The surface this binder covered on its target, a DNA alkylation repair protein, had a greasy side and a charged side. Helices supplied a stretch of nonpolar side chains and a cluster rich in arginine, lysine and aspartate, while a loop presented a valine and a tryptophan.

Target sequence: MLAELENIPAKIMKTIPAIASEWLRLLYQMPEPKRTEIMDVLSTHRSDSVRCWAAYIVGLDQLTLDQKLQRIRFFAADEHFGVREIGWMAVRESVAKEIKESIRILSDWARDDNANIRRFAIEVTRPQGVWAKHIAALKENPEMALPLLEIVKSDPSKYVQDSVGNWLNDAGKSQPEWVLQVCRTWEEESRTKETMRILKRAQRSLTNK

Starting design, a 74-residue minibinder: SKEETKRQGKMFLLMSRDFEATANEFIRFALEKGYITEKEAEALAKAAKEDPPEFMELLHDNPNAQEALFEFLQ

In silico complex, binder last:
């Protein structure tokens, strides 16, 4: 089993949720102390692929939203971009199901000193997201996320700035008037180069109209 | 489903052993098959080397590149 999983990186993309589901089934056949021990090993493994399995185990587990976000935060801080991306994909459905509560919790993440955690909070809530199921509530009413976005509207990190700009670009495809108004307001309130970079990115699809 | 295929393509690219090499294989495939222009290929190649998050965003923003990825994964 382990050797087969290590030898097929390309095919493993079809099986990350399946591998995580199998691990989850095995873990629930074990007493609690052993489950925690194994999860710690998977979560800190030197292989980024194994850490992705651990992230998806969290996402597939029958946990509350708060428990999932608390656990996934470890992977949101991972040094590997791929692990962070798999991490938000793993919890996106749970985030979407309880979007108002997610925004409340993730607003605390947006204040974190770690840019990876701040970016995760913005990326997981994108109305469309990169090849993700759209969050209908945010396509219809993106203003509910404005308190979250306001925290990072002049973020010093390019990684965060790009996510904020992409968030607004997503929203502009369904609510262009709202995005244009946000961009005018932010331009007046925050004339930093960071904000200007976000606003240019946010409007990249709108400028063609 | 098309949505599941897109997620599989994203996971494939993100978890390849050598993201830049895999991205460049895809770019060459997409260019040779006529899915993307030379300018699009140049932008993708630069992002693959310098800014992997941007590479994924460029694929997201380009429906022809998305179709190319679907064929590439066959």

Every structure and binding outcome described here came from computational prediction, and none was measured.

At the start, Met11, Leu14 and Met15 in the binder's first helix lay along the nonpolar stretch, which included target Ile16, Phe81, Ile86 and Met89. In the binder's fourth helix, Glu54, Glu57 and Asp61 paired with the basic cluster. Both helices met the target loop at Val130 and Trp131. Each trial was compared with the best design up to that point, called the parent sequence.

Trial 1, p.Leu14Lys + p.Arg17Tyr, was predicted to destabilize the complex greatly. Binder Leu14 had rested against target Phe81, Gly82 and Glu85, whereas binder Arg17 only grazed the target. The variant could not be placed reliably, so its contacts were unknown, but burying a charged lysine where a leucine sat may have been costly.

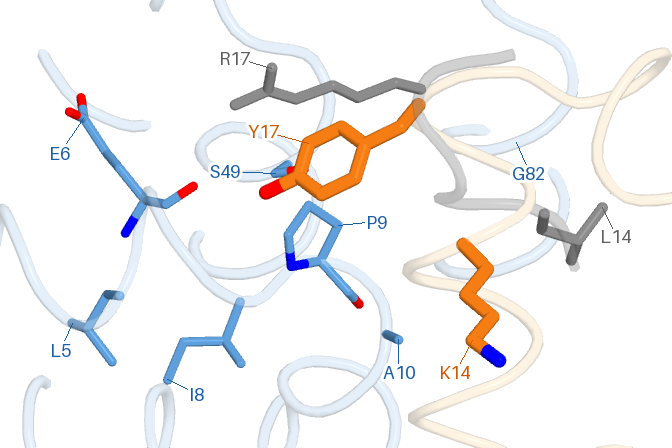
The p.Leu14Lys + p.Arg17Tyr variant laid onto the parent's pose near target Glu6, Ser49 and Gly82, with old side chains in gray, new ones in orange and target residues in blue. Each close-up shows one of several predicted models, with close polar atoms joined by dashes; only those that persist from model to model count as bonds in the text.

Trial 2 introduced p.Thr5Glu + p.His60Asn, which was predicted to stabilize the complex and became the parent sequence. In the binder's fourth helix, His60 had leaned on target Val130. Asn60 kept that contact, hydrogen-bonded to the valine's backbone and reached target Trp131. An amide suits an exposed loop backbone and may explain the gain, although a contribution from binder position 5, which had no lasting target contact in either form, could not be excluded.

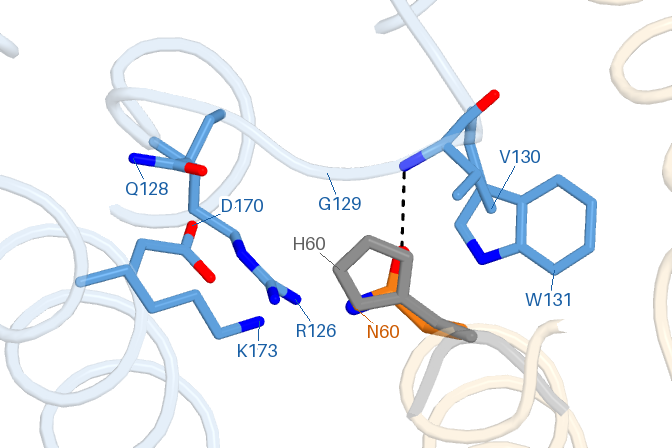
The p.His60Asn mutation beside target Gly129, Val130 and Trp131.

In trial 3, p.Met15Leu + p.Asn64Lys brought a large predicted destabilization. Binder Met15 had touched target Asp48, Cys52 and Gly82, but the branched leucine met Ile86 instead. The binder shifted, and its Lys10 lost a salt bridge to target Glu85. Position 64, in the binder's fifth helix, made no steady contact before or after.

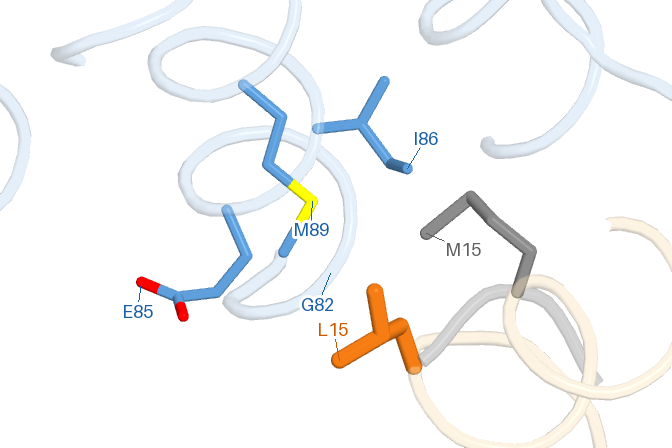
The p.Met15Leu mutation near target Gly82, Glu85 and Ile86, with the old binder laid onto the new pose.

The pair in trial 4, p.Phe12Gln + p.Arg17Ser, was predicted to destabilize the complex. Neither original residue had a steady partner on the target. Binder Gln12 gained a hydrogen bond to target Tyr56 and contact with Ile86 and Met89, while binder Ser17 just brushed the surface. The binder also moved, taking its Arg7 off target Met89 and Trp131, so the new contacts may have come at the expense of better ones.

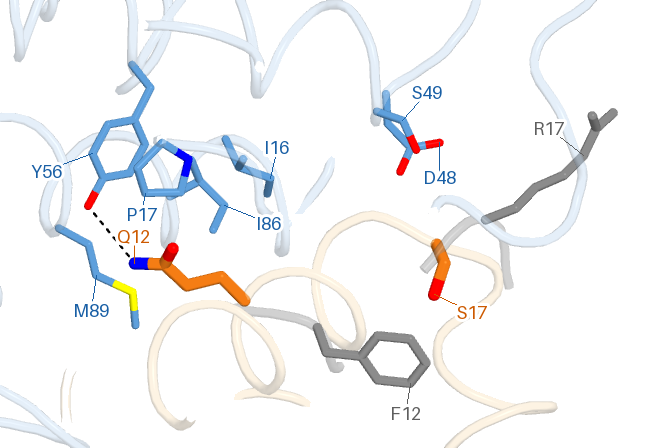
The p.Phe12Gln + p.Arg17Ser mutations with target Asp48, Tyr56, Ile86 and Met89, the old binder overlaid on the new pose.

Trial 5 combined p.Met15Leu + p.Phe70Val, and the modelled complex was strongly destabilized. Binder Leu15 settled against target Phe81, Gly82 and Ile86, again with a shifted pose and a broken salt bridge to target Glu85. Binder position 70 had no lasting target contact, though a smaller side chain there could have affected the binder's own fold.

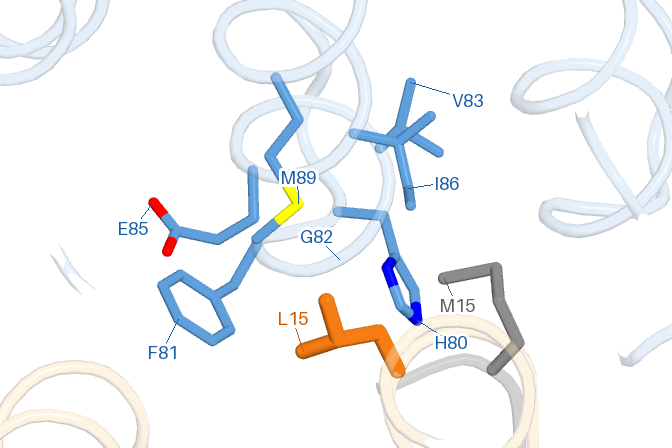
The p.Met15Leu mutation among target Phe81, Gly82 and Ile86.

For trial 6, p.Phe12Gln + p.Asn64Lys, the prediction was a much less stable complex. Binder Gln12 again hydrogen-bonded to target Tyr56, and binder Lys64 found no steady partner. Both designs carrying this glutamine had shifted, which suggested that it drew the first helix into a less favorable position.

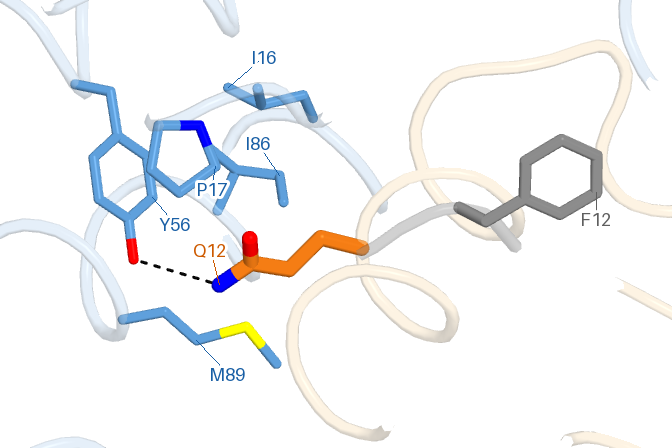
The p.Phe12Gln mutation near target Pro17, Tyr56 and Ile86, with the old binder laid onto the new pose.

Trial 7, p.Leu13Ala + p.Met15Leu, was predicted to destabilize the complex severely. Binder position 13 had no steady target contact, while Leu15 moved onto target Phe81, Gly82, Glu85 and Met89. Leucine at 15 had now accompanied a shifted pose and a large loss with three different partner mutations. That made it the likely cause, although it was never tested alone.

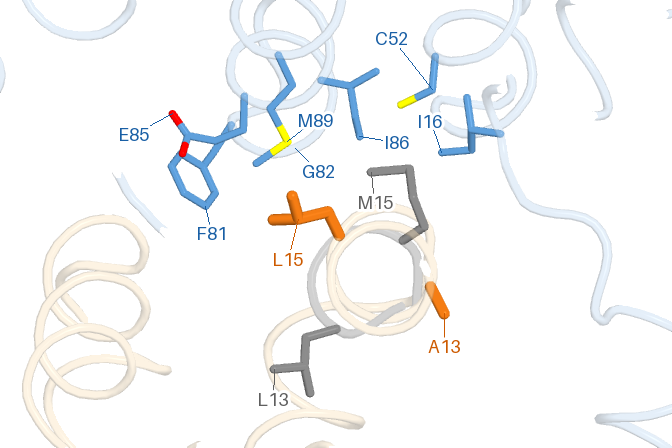
The p.Leu13Ala + p.Met15Leu mutations with target Phe81, Gly82, Glu85 and Met89.

With p.Lys10Ala + p.Asn60Arg, trial 8 was predicted to stabilize the complex greatly, and both mutations joined the parent sequence. Binder Ala10 gave up the lysine's salt bridge to target Glu85 and its contact with Met89, but stayed against Trp131. Binder Arg60 stretched along target Arg126, Gln128, Val130 and Trp131, hydrogen-bonding to the Gln128 backbone and pairing with Asp170 despite the positive charges nearby.

Elsewhere, binder Arg7 gained a hydrogen bond to the backbone of target Trp131, and binder Glu3 reached target Ala132. Perhaps the small alanine let the first helix settle against the loop while the long arginine held more of it. The trial could not separate those effects.

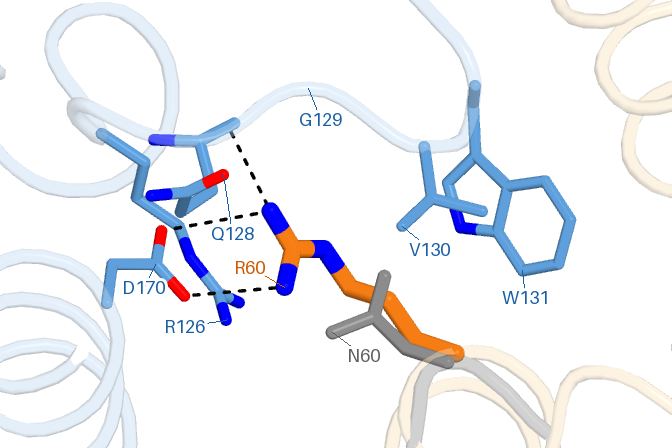
The p.Asn60Arg mutation with target Arg126, Gln128, Val130, Trp131 and Asp170.

Trial 9 applied p.Ala10Lys + p.Arg17Ser, and predicted stability fell sharply. Binder Lys10 recovered its salt bridge to target Glu85, but binder Glu3 lost target Ala132 and binder Arg7 lost target Trp131. Since binder position 17 had no steady contact either way, the lysine was the likelier cause. Its salt bridge seemed to be worth less than the loop contacts that disappeared.

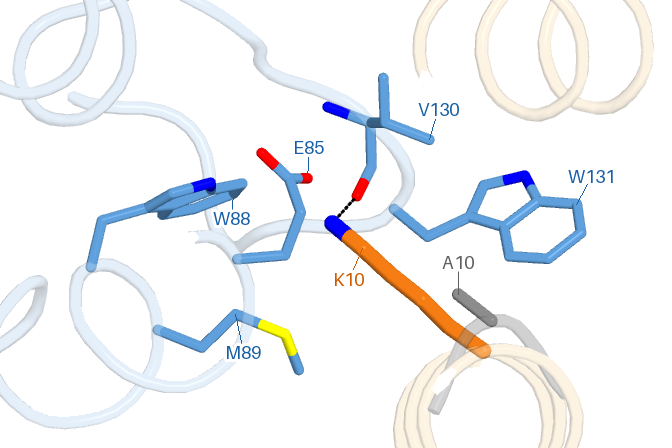
The p.Ala10Lys mutation beside target Glu85, Met89, Val130 and Trp131.

In trial 10, p.Glu57Asp + p.Arg60Lys was computed to destabilize the complex heavily. Binder Glu57 had paired with target Arg126 and Arg204 and hydrogen-bonded to Asn166. The shorter aspartate switched to target Arg119 and Arg201, close to the like charges of Glu123 and Asp162. Binder Lys60 paired with target Glu85 and Glu123, leaving Asp170 and the Gln128 backbone. Both mutations preserved charge, so reach and shape probably mattered at one or both sites.

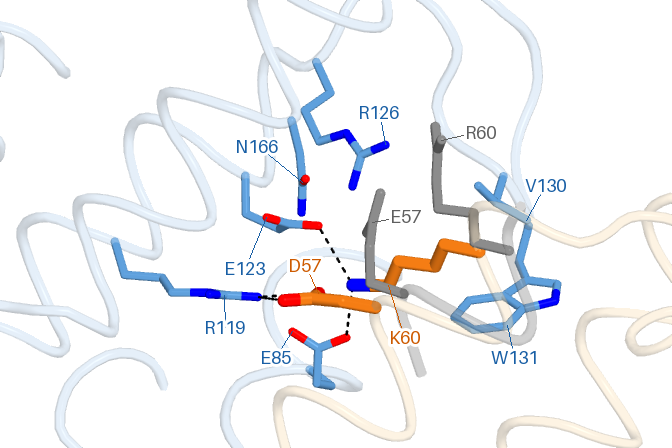
The p.Glu57Asp + p.Arg60Lys mutations among target Glu85, Arg119, Glu123, Arg126 and Asn166.

Trial 11 tested p.Glu3Asp + p.Met15Phe, which left the predicted complex far less stable. Binder Glu3 had lain against target Ala132 and Lys133, whereas aspartate only skimmed Trp131. Binder Met15 made just glancing contact in this parent, and phenylalanine spread across a patch including target Met13, Cys52, His80 and Ile86. However, binder Met11 lost target Ile16 and Tyr56, and binder Leu14 lost target Gly82. The large ring may have displaced its neighbors.

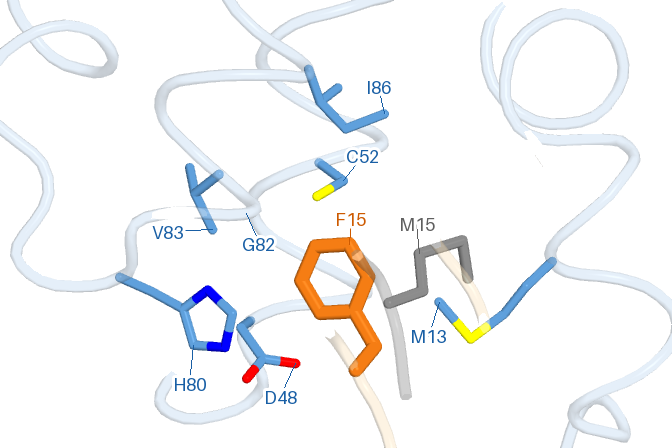
The p.Met15Phe mutation with target Met13, Cys52, His80 and Ile86.

Trial 12, p.Lys6Ile + p.Met11Leu, was predicted to destabilize the complex. Binder Ile6 hardly reached target Trp131, on which the lysine had rested. Binder Met11 had spanned target Ile16, Pro17, Tyr56, Ile86 and Met89, but leucine kept only Ile86 and Met89. Both replacements were shorter and branched, and lost reach was a plausible explanation.

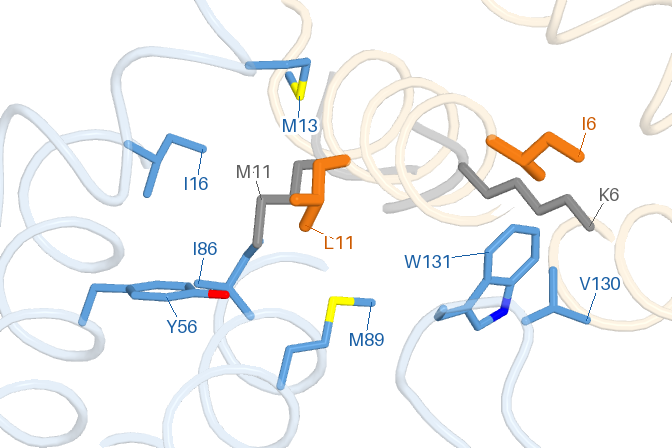
The p.Lys6Ile + p.Met11Leu mutations near target Ile16, Tyr56, Ile86, Met89 and Trp131.

In trial 13, p.Lys6Leu + p.Arg60Glu left predicted stability essentially unchanged, and the parent sequence was kept. Binder Leu6 stayed against target Trp131. Binder Glu60 formed a salt bridge with target Arg126 in place of the arginine's bridge to Asp170, and it still lay along the loop, hydrogen-bonded to the Val130 backbone. With both charges available on the target, this site apparently could accommodate either sign.

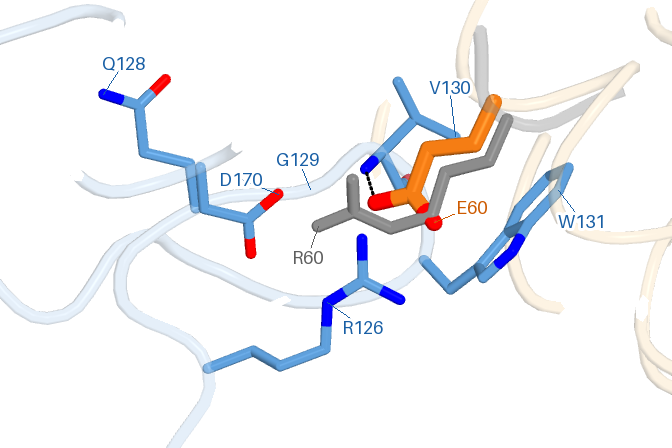
The p.Arg60Glu mutation with target Arg126, Val130, Trp131 and Asp170.

The mutations of trial 14, p.Met11Glu + p.Met15Val, were predicted to destabilize the complex by a wide margin. Binder Glu11 retained target Ile16 and Ile86 but lost Pro17, Tyr56 and Met89, while binder Val15 touched target Cys52. Placing a carboxylate in such nonpolar surroundings was probably expensive, though the valine may have contributed.

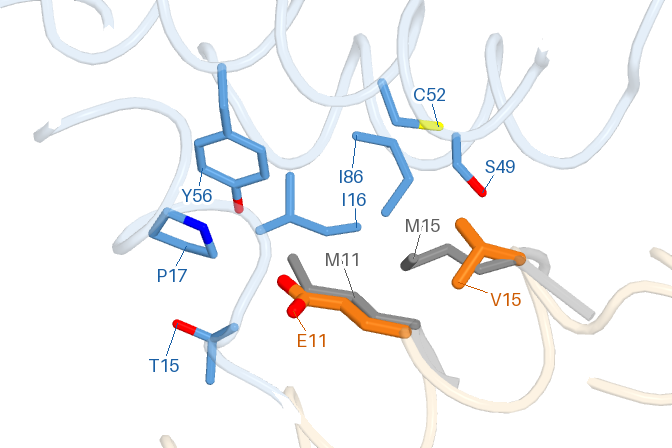
The p.Met11Glu + p.Met15Val mutations among target Ile16, Pro17, Cys52, Tyr56 and Ile86.

Trial 15 made p.Glu3Asp + p.Asp61Gly, with a steep drop in computed stability. Binder Asp3 no longer held target Ala132 and Lys133, and binder Gly61 had no side chain to maintain the salt bridge to target Arg204. Either loss could have mattered, as could glycine's tendency to loosen a helix.

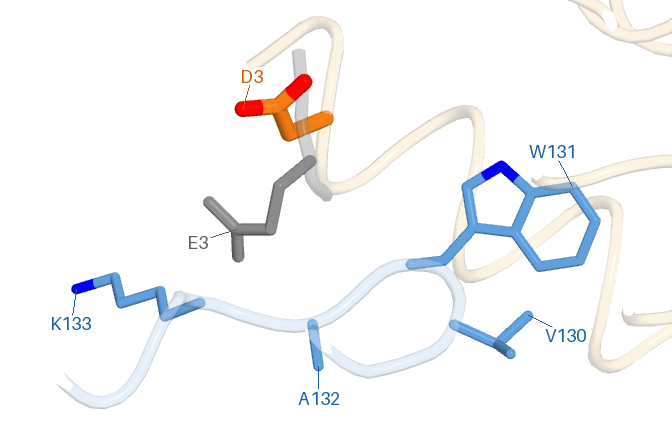
The p.Glu3Asp mutation beside target Trp131, Ala132 and Lys133.

Trial 16, p.Ala10Val + p.Leu14Arg, was predicted to destabilize the complex greatly. In the parent, binder Ala10 sat against target Trp131, and binder Leu14 against target Phe81, Gly82 and Glu85. No dependable arrangement emerged for the variant, so new contacts could not explain the result. As in trial 1, a long, positively charged side chain had replaced the leucine, which pointed to that change as the shared problem.

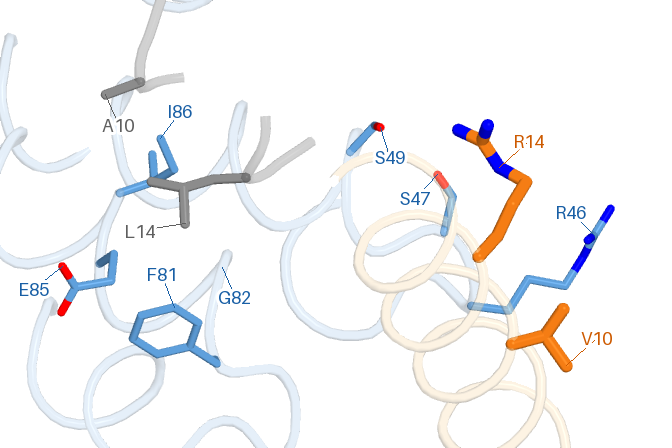
The p.Ala10Val + p.Leu14Arg variant laid onto the parent's pose near target Phe81, Gly82, Glu85 and Ile86.

The best design overall came from trial 8 and differed from the start by p.Thr5Glu + p.Lys10Ala + p.His60Arg. It was predicted to form a far more stable complex than the starting design, with a confidently modelled interface.

Final sequence: SKEEEKRQGAMFLLMSRDFEATANEFIRFALEKGYITEKEAEALAKAAKEDPPEFMELLRDNPNAQEALFEFLQ

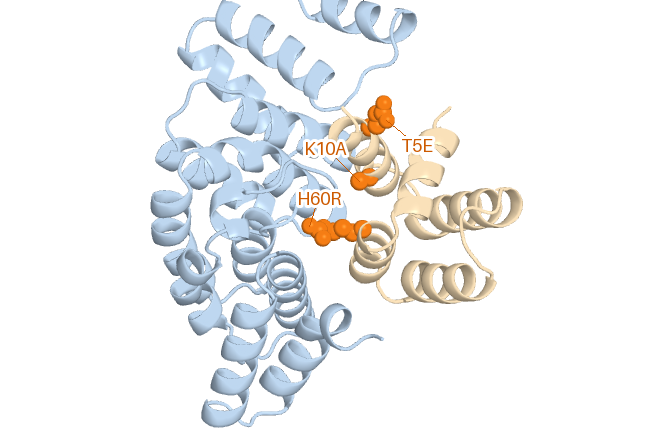
The whole final complex, with the target in pale blue, the binder in pale orange and side chains that differ from the start as orange spheres.

Because mutations came in pairs, the preferences of single positions remained inferences. On the target's nonpolar stretch, the predictions favored a long, flexible methionine at binder position 11, leucine at 14 and methionine at 15. Against the target's Trp131 loop, they favored a small residue at binder position 10, with Glu3 and Arg7 reaching the loop and lysine or leucine at 6. Binder position 60 did best with a side chain able to hydrogen-bond to the loop backbone and pair with a nearby charge, as arginine and glutamate both did. Facing the target's basic cluster, the favored binder kept Glu57 and Asp61.

The predictions argued against designs with a charge at binder position 11 or 14, glutamine at 12, or leucine, valine or phenylalanine at 15. They also disfavored those that restored lysine at 10 or shortened the acidic side chains at 3, 57 or 61, even when a new salt bridge appeared in exchange.